Target, the copper A binding domain of cytochrome oxidase subunit II from Ktedonobacter sp.: MNIVINQPGMQKDWPAYAPSRLVVPANSLVTVTLRDYDLGDTPLPNNSPFTRVQGTVDGAASADGKAYTSLAPEKVAHTFTISQLNVNVPLPGDGAKGASYDTITFTFHTGKAGTYTFQCFDPCGSGSAGLMGAMMTKGYMVGTLTVQ
Starting binder, a minibinder of 88 residues: MVKKISKKELLKLLKRMAKDKEVDSEEVAIVLNALKDESEKYARDFEEMLKQFEKQKKAFKLSPEQSKDMLNWLAKTFSKELLKRLKQ

Folding the sequences together gives this model.
């Protein structure tokens, strides 16, 4: 399952997941491959639990082939969070390393059939359109996971 | 019962919340109630933020200190954006 944050050519002021609607099988393991082209603009608070990978297989994610279980608060560009499944993956963004994106991979278990929300819990995007920007706006950093 | 405040008082409270102020549950309720009078859309957005905070607090078993820090951080961020909109 492939997700992109702010792929080139989208012409948006705010970060956005693409796609914003996902359909996955119930009671299944799903592997996500995510390309993050956006650095974010707000570090997490120092003792935030959203800096830790939670609810994935092995409690881990991989960024550019390197496994991690947490990121420093200032290194978190976004999160991929599904609170109903206790899933949280902090996502690094394009850094000073010269890459235009990071590739993040992780696996989680979907659970029961139903409609779930995946979203960022690191405030991202500033400007005129939404309160707390992209994280509170469907079609940006808020999406729907249909489990069936 | 939640204290009713004027639009001027709401703007003043939001300015304080945007400046790293520790926020309590009474202030949150006062803001929500005042927003219902100013904009149904913004009140709904604020309520949704609070619902998502409570879901995350429960799902990730935030400590009292983590909950306080997260609520203060969310309130600050929300207040900054809301002030931009209400100055129109």
């Amino acid at each position: 399952m492939n997700i992109v944050i702010n792929q080139p050519g989208m012409q948006k002021d705010w970060p956005a997941y693409a796609p914003s609607r996902l359909v996955v099988p119930a009671n299944s393991l799903v592997t996500v491959t995510l390309r993050d082209y956006d650095l974010g603009d707000t570090p997490l608070p120092n003792n935030s639990p959203f800096t830790r990978v939670q609810g994935t297989v092995d409690g881990a994610a991989s960024a550019d082939g390197k496994a991690y279980t947490s990121l420093a608060p200032e290194k978190v560009a976004h999160t991929f969070t599904i609170s109903q499944l206790n899933v949280n993956v902090p996502l690094p963004g394009d850094g000073a390393k010269g890459a235009s994106y990071d590739t993040i991979t992780f696996t989680f278990h979907t659970g029961k059939a139903g409609t779930y929300t995946f979203q960022c819990f690191d405030p991202c995007g500033s400007g005129s359109a939404g309160l707390m920007g992209a994280m509170m706006t469907k079609g940006y950093m808020v999406g729907t996971l249909t489990v069936q | 019962m939640v204290k009713k405040i004027s639009k001027k008082e709401l703007l003043k409270l939001l300015k304080r919340m945007a400046k790293d102020k520790e926020v309590d549950s009474e202030e949150v309720a006062i803001v929500l109630n005042a927003l219902k009078d100013e904009s149904e859309k913004y009140a709904r957005d604020f309520e949704e933020m609070l619902k998502q905070f409570e879901k995350q607090k429960k799902a990730f078993k935030l400590s009292p200190e983590q909950s306080k820090d997260m609520l203060n951080w969310l309130a600050k961020t929300f207040s900054k954006e809301l002030l931009k909109r209400l100055k129109q």

In its enzyme, this kind of domain takes up electrons from cytochrome c. The site on the target combines several loops with the edges of strands and helices. One stretch runs from Thr42 to Phe50, with prolines, a leucine and a phenylalanine around the polar Asn46, Asn47 and Ser48. Nearby lie the strand residues Thr81, Ser83, Asn86, Val87 and Asn88, the loop from Cys120 to Pro123, and a helix carrying Met132, Met135 and Met136. It is a largely greasy surface with polar patches. The binding effects and structures described here are plausible, but they are computed, not measured.

The starting binder is the first baseline. The model cannot place it reliably on the target, so its contacts cannot be read residue by residue.

The first variant carries two mutations in the binder's helix 4, Phe78Gln and Glu81Phe. Predicted binding after Phe78Gln and Glu81Phe is about the same. One mutation removes an aromatic ring and the other adds one, but without a dependable placement before or after, no contact explains the result. The baseline stays.

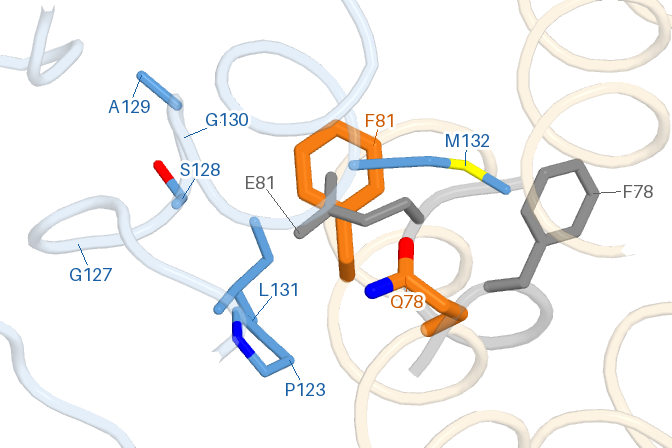
Binder mutations Phe78Gln and Glu81Phe near the target's Pro123, Leu131 and Met132, with old side chains gray, new ones orange and target residues blue. The close-ups each come from a single predicted structure, whose polar contacts are dashed; the description keeps to bonds found in a majority of the models.

The next variant pairs Leu62Val, in the loop before helix 4, with Glu81Tyr in that helix. If you make Leu62Val and Glu81Tyr in this binder, predicted binding to the target stays about where it was. Valine is a slightly smaller greasy residue, and tyrosine replaces a charge with a polar ring. The docking remains uncertain, so neither effect can be traced to the interface. The baseline is unchanged.

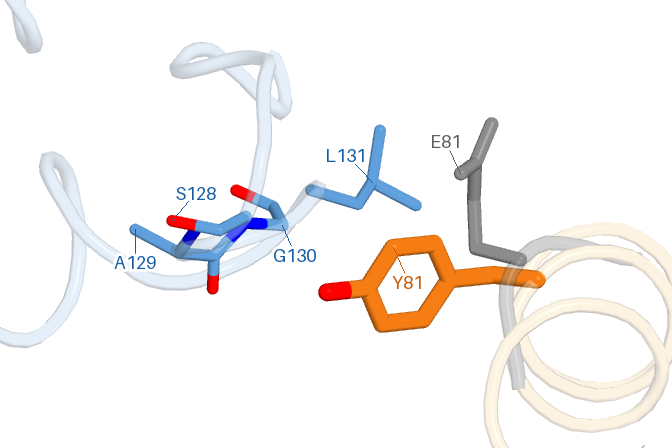
Binder mutation Glu81Tyr near the target's Ser128, Ala129, Gly130 and Leu131, with the old binder laid onto the new pose.

Two more helix 4 positions change together: Gln66Arg and Leu82Lys. For this pair, predicted binding to the target is lower. Both mutations bring in positive charge, and Leu82Lys also gives up a greasy side chain. The model still offers no trustworthy contacts, so the cause stays open and the baseline is kept.

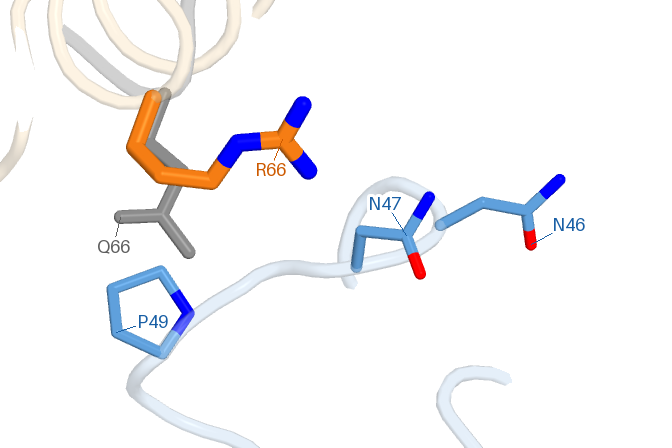
Binder mutation Gln66Arg near the target's Asn46, Asn47 and Pro49.

Now Glu48Trp, in helix 3, is combined with Leu62Phe in the loop. Glu48Trp plus Leu62Phe on the target: probable improvement. The model now gives readable contacts, with Trp48 against the target's Met136 and Phe62 against its Pro49 and Phe50. Large aromatic side chains plausibly suit these greasy residues, though the pair does not show which mutation matters more. This variant becomes the baseline.

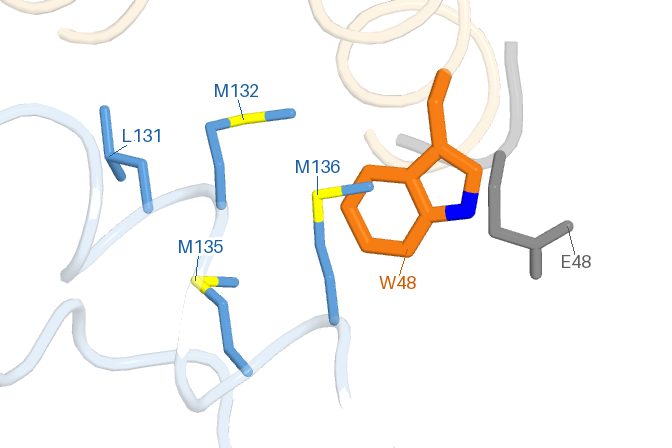
Binder mutation Glu48Trp near the target's Leu131, Met132, Met135 and Met136.

Gln52Glu in helix 3 comes with Glu65Asp at the start of helix 4. When introduced into this binder, the two have almost no predicted effect on binding to the target. Residue 52 keeps its light contact with the target's Gln119 and Phe121. Glu65 only grazes the target's Asn47, and the shorter aspartate loses even that. Such slight contacts probably leave little to gain or lose, and the baseline stands.

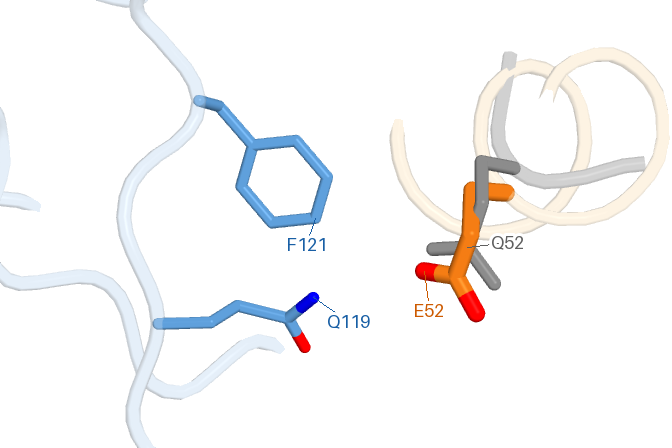
Binder mutation Gln52Glu near the target's Gln119 and Phe121.

Met70Glu, in helix 4, is tested alone. The predicted effect of Met70Glu on binding, judged against the baseline, is roughly neutral. Met70 lies against the target's Pro45, Ser48, Pro49 and Phe50. Glu70 stays against Pro45, Pro49 and Phe50 and gains a hydrogen bond to Ser48, while the binder's Trp73 gains one to the backbone of Pro43. The new polar contacts may simply offset the loss of a greasy side chain. The baseline keeps Met70.

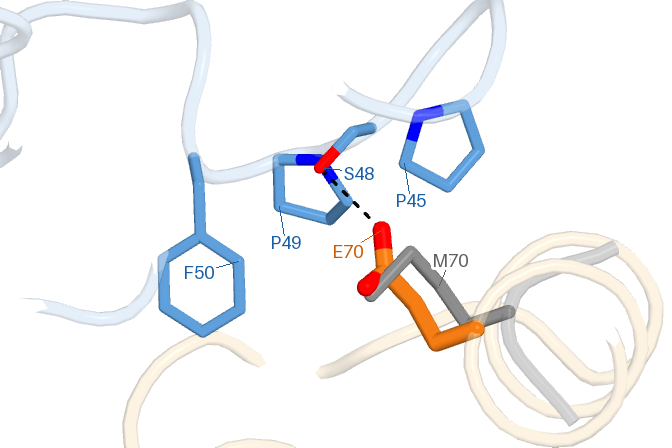
Binder mutation Met70Glu near the target's Pro45, Ser48, Pro49 and Phe50.

Neighbors in helix 4 change next, Glu65Arg and Gln66Leu. Predicted binding after Glu65Arg and Gln66Leu is weaker. In the baseline, Gln66 hydrogen-bonds to the backbone of the target's Asn47 and rests on Pro49, while Glu65 makes only slight contact with Asn47. The variant loses its reliable placement. Leucine cannot replace the side-chain hydrogen bond, a likely part of the cost, but Glu65Arg may share the blame. The baseline remains.

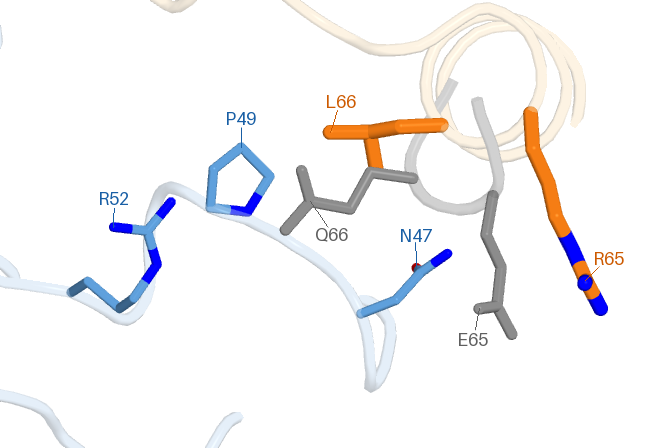
Binder mutations Glu65Arg and Gln66Leu near the target's Asn47, Pro49 and Arg52.

Phe60Thr, near the end of helix 3, is joined by Glu65Asn. If you make both in this binder, predicted binding to the target goes down sharply. Phe60 touches more of the target than any other residue changed so far: Phe50, Gln54, Thr81, Ser83, Asn86, Val87 and Asn88. Threonine is far smaller and has no ring, so it probably cannot fill that role. The placement is lost, and the baseline holds.

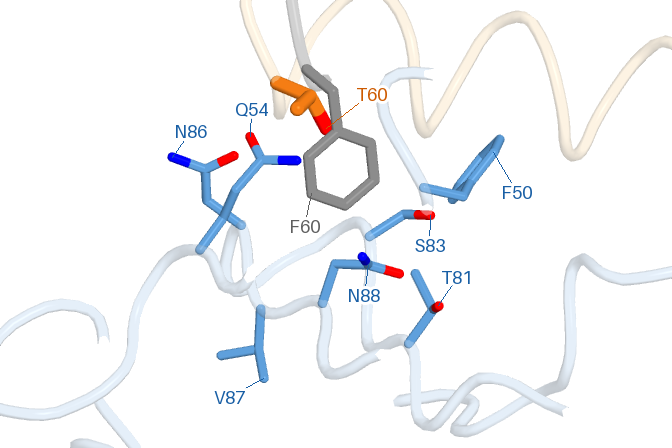
Binder mutation Phe60Thr near the target's Phe50, Thr81, Ser83, Val87 and Asn88.

Phe62Leu, which restores the starting residue in the loop, is paired with Asp69Asn in helix 4. For Phe62Leu with Asp69Asn, predicted binding to the target is much lower. Phe62 sits on the target's Pro49 and Phe50, whereas Asp69 has only weak contact with Asn46 and Asn47. Loss of the aromatic ring is the likelier problem, though the two mutations are not separated. The model can no longer dock the binder dependably, and the baseline stays.

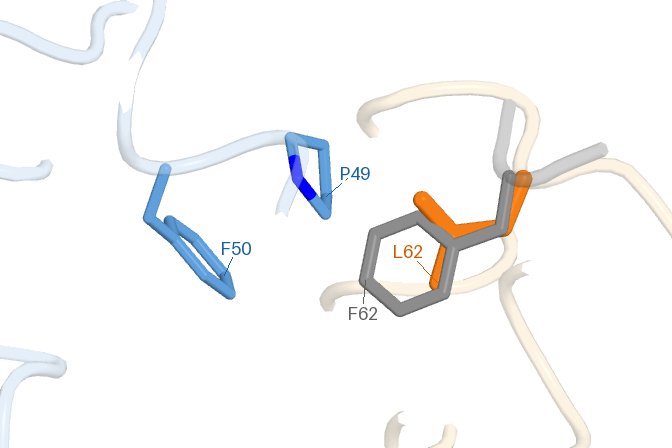
Binder mutation Phe62Leu near the target's Pro49 and Phe50.

Met70Glu returns, this time with Trp73Phe one turn further along helix 4. Met70Glu with Trp73Phe on the target: probable improvement. Glu70 again bonds to the target's Ser48 and rests on Ser48, Pro49 and Phe50. Trp73 meets Pro45 and Pro123; Phe73 meets both, plus Thr42 and Leu44. Since Met70Glu alone is about neutral, the gain seems to need Trp73Phe, perhaps because the smaller ring fits better. This is the new baseline.

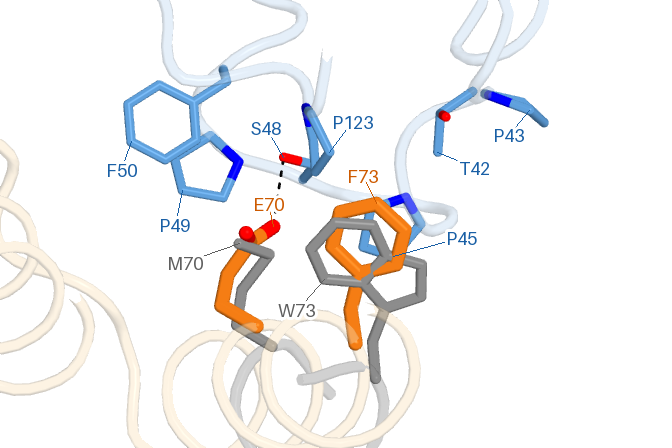
Binder mutations Met70Glu and Trp73Phe near the target's Thr42, Pro45, Ser48, Phe50 and Pro123.

Ala59Thr, in helix 3, is a single mutation. When introduced into this binder, it is predicted to impair binding to the target severely. Ala59 lies against the target's Ser83, and its backbone hydrogen-bonds to Asn86. Thr59 touches both residues but loses that bond. The binder's Phe60 also loses Ser83, while its Met49 gains Met135 and Met136. The larger side chain probably disturbs a close fit. The baseline keeps Ala59.

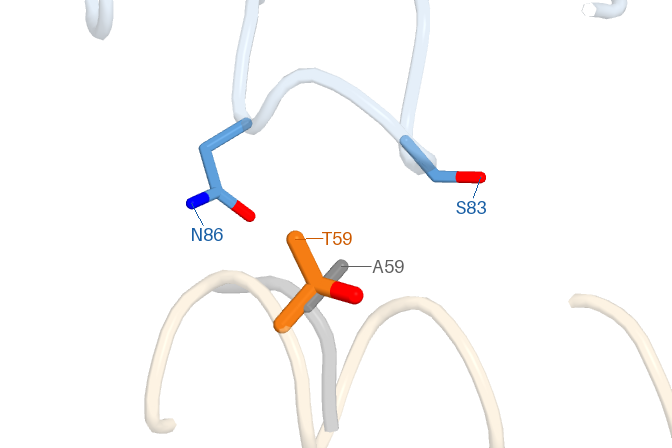
Binder mutation Ala59Thr near the target's Ser83 and Asn86.

The same part of helix 3 changes again, with Ala59Arg and Phe60Met. The predicted effect of the pair on binding, judged against the baseline, is a large reduction. Arginine is much bulkier than alanine and adds charge; methionine is greasy but has no ring. With no reliable placement left, their shares cannot be divided, though the harm from bulk at 59 agrees with Ala59Thr. The baseline is retained.

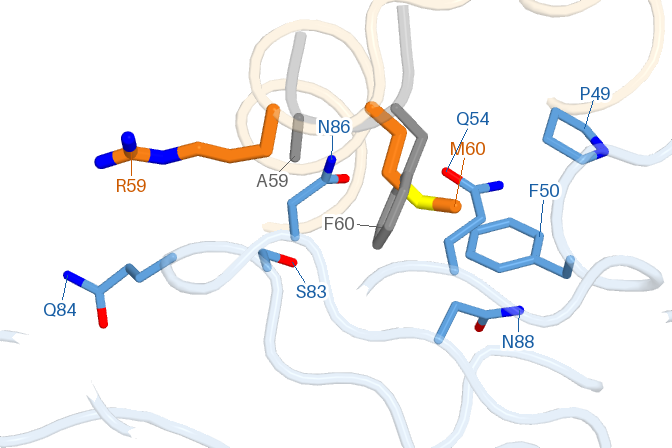
Binder mutations Ala59Arg and Phe60Met near the target's Phe50, Gln54, Ser83, Asn86 and Asn88.

Thr77His, in helix 4, is made alone. Predicted binding after Thr77His is stronger. Thr77 rests on the target's Pro123; His77 keeps that contact and adds Met132. The larger, aromatic side chain probably covers more of the surface. Here the gain belongs to one mutation, and the variant becomes the baseline.

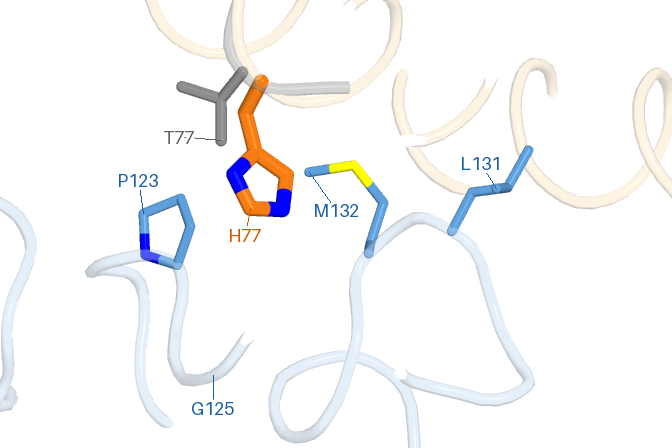
Binder mutation Thr77His near the target's Pro123, Gly125, Leu131 and Met132.

His77Asn and Arg85Lys, both in helix 4, come next. If you make these two in this binder, predicted binding to the target goes down. Asn77 keeps Pro123 but loses Met132, and Lys85 loses the contact Arg85 has with Leu131. Glu70 also no longer rests on Ser48. Asparagine is smaller than histidine and not aromatic, which may explain part of the drop. The baseline keeps His77 and Arg85.

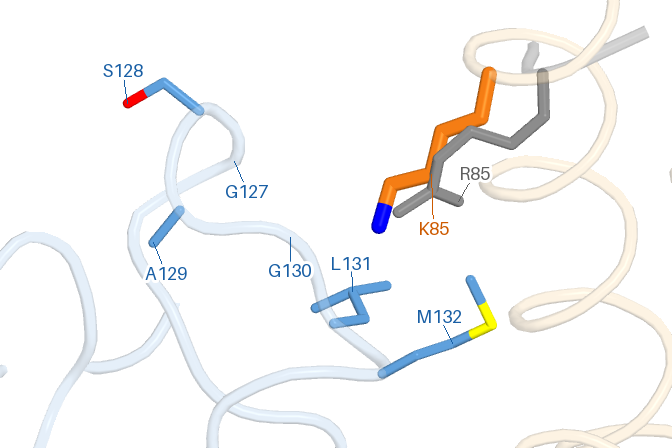
Binder mutation Arg85Lys near the target's Ser128, Gly130, Leu131 and Met132.

Gln56Ala in helix 3 is combined with Glu81Phe in helix 4. For Gln56Ala with Glu81Phe, predicted binding to the target is higher. Ala56 still meets the target's Phe50 and Phe121 but gives up a hydrogen bond to Ser83. Residue 81 trades Ser126 and Leu131 for Met132, Gly133 and Met136, a greasy setting that plausibly suits phenylalanine better than a charge. Trp48 also gains Val142, and Met49 gains Phe121 and Met136, while Glu70 and Phe78 lose some packing. The credit stays shared, and this is the new baseline.

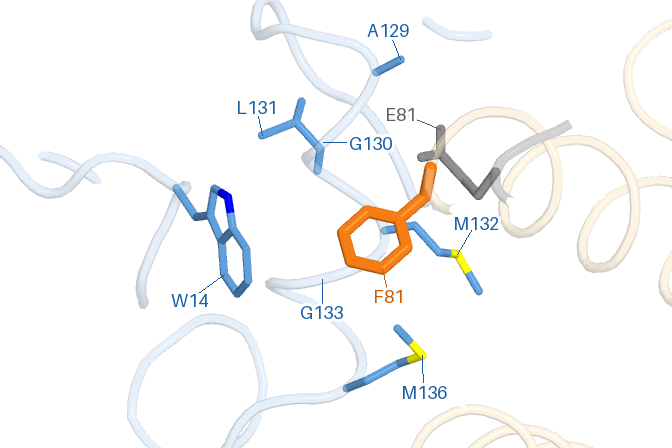
Binder mutation Glu81Phe near the target's Leu131, Met132, Gly133 and Met136.

Two helix 3 phenylalanines change together, Phe46Ser and Phe53Leu. Phe46Ser plus Phe53Leu on the target: probable wash. Residue 46 has only a faint contact with the target's Met136, and residue 53 with Phe50 and Phe121, before and after alike. Positions this marginal probably matter little to binding. New contacts from His77 to Thr42 and from Phe81 to Ala129 bring no clear gain, so the baseline stays.

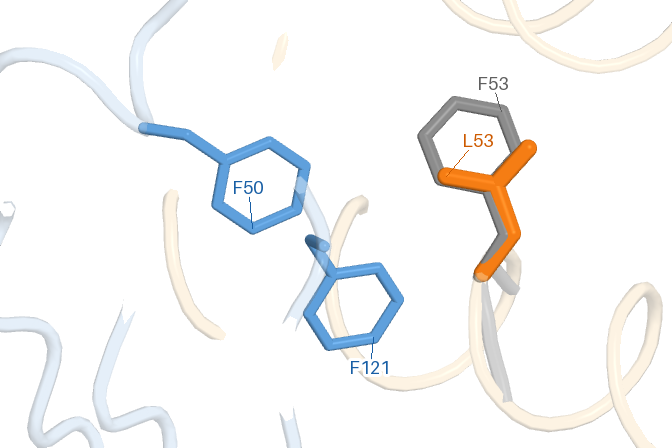
Binder mutation Phe53Leu near the target's Phe50 and Phe121.

Asp69Gly and Phe73Tyr sit in helix 4. When introduced into this binder, they have little predicted effect on binding to the target. Gly69 keeps a slight contact with Pro45 but loses Asn46. Tyr73 gains hydrogen bonds to Asp122 and to the backbone of Pro43, keeps most of its packing and loses Thr42. The added polar contacts may be offset by other costs, which the contacts do not reveal. The baseline keeps Asp69 and Phe73.

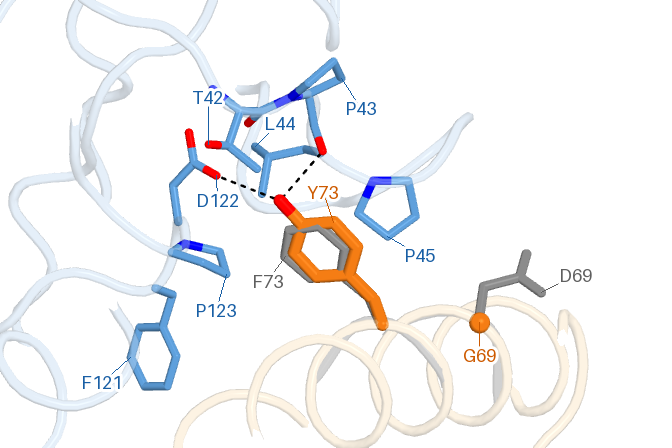
Binder mutations Asp69Gly and Phe73Tyr near the target's Pro43, Leu44, Pro45, Asp122 and Pro123.

Lys61Gly is a single mutation in the loop between helices 3 and 4. The predicted effect of Lys61Gly on binding, judged against the baseline, is close to neutral. Neither side chain has a lasting contact with the target, which fits the small effect. The baseline is unchanged.

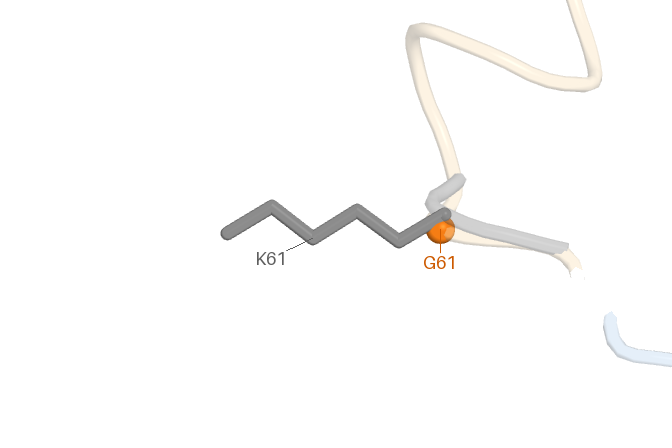
Binder mutation Lys61Gly, with no target residue close enough to be drawn.

The best design overall is therefore the variant that added Gln56Ala and Glu81Phe to the earlier gains. It is predicted to bind far better than the starting binder, and the model places it with confidence.

Final binder: MVKKISKKELLKLLKRMAKDKEVDSEEVAIVLNALKDESEKYARDFEWMLKQFEKAKKAFKFSPEQSKDELNFLAKHFSKFLLKRLKQ

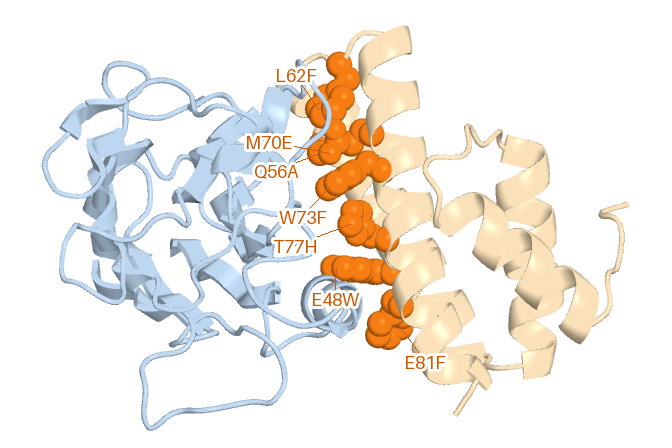
The whole final complex, with the target pale blue, the binder pale orange and the side chains that differ from the start shown as orange spheres.

For this target, the predictions favor a binder that presents aromatic side chains to the greasy parts of the site and keeps a few polar contacts. Phe60 is a main anchor, reaching from the target's Phe50 to its strand residues; both replacements, threonine and methionine, come with large predicted losses, though each has a partner mutation. Phe62 suits Pro49 and Phe50, and the return to leucine fares badly, again in a pair. Position 59 calls for something small: threonine alone is costly, and arginine appears in another poor variant.

Along helix 4, the predictions favor phenylalanine over tryptophan at 73 once Glu70 is present, with tyrosine about equal in a paired test. Glu70 can bond to Ser48 but is no gain alone. His77 is the clearest single improvement, reaching Pro123 and, in some models, Met132. Gln66 is worth keeping for its bond to the backbone of Asn47, since the arginine and leucine variants both rank lower, each with a second change. Near the target's methionines, Trp48 and Phe81 appear in improved variants, but neither is proven alone, and aromatics at 81 show no gain in the early, poorly placed models.

The things to avoid are bulk at 59, loss of the ring at 60 or 62, and loss of the hydrogen-bonding side chain at 66. Positions 46, 53 and 61 look tolerant of the changes tried, so they are less promising places to seek stronger predicted binding.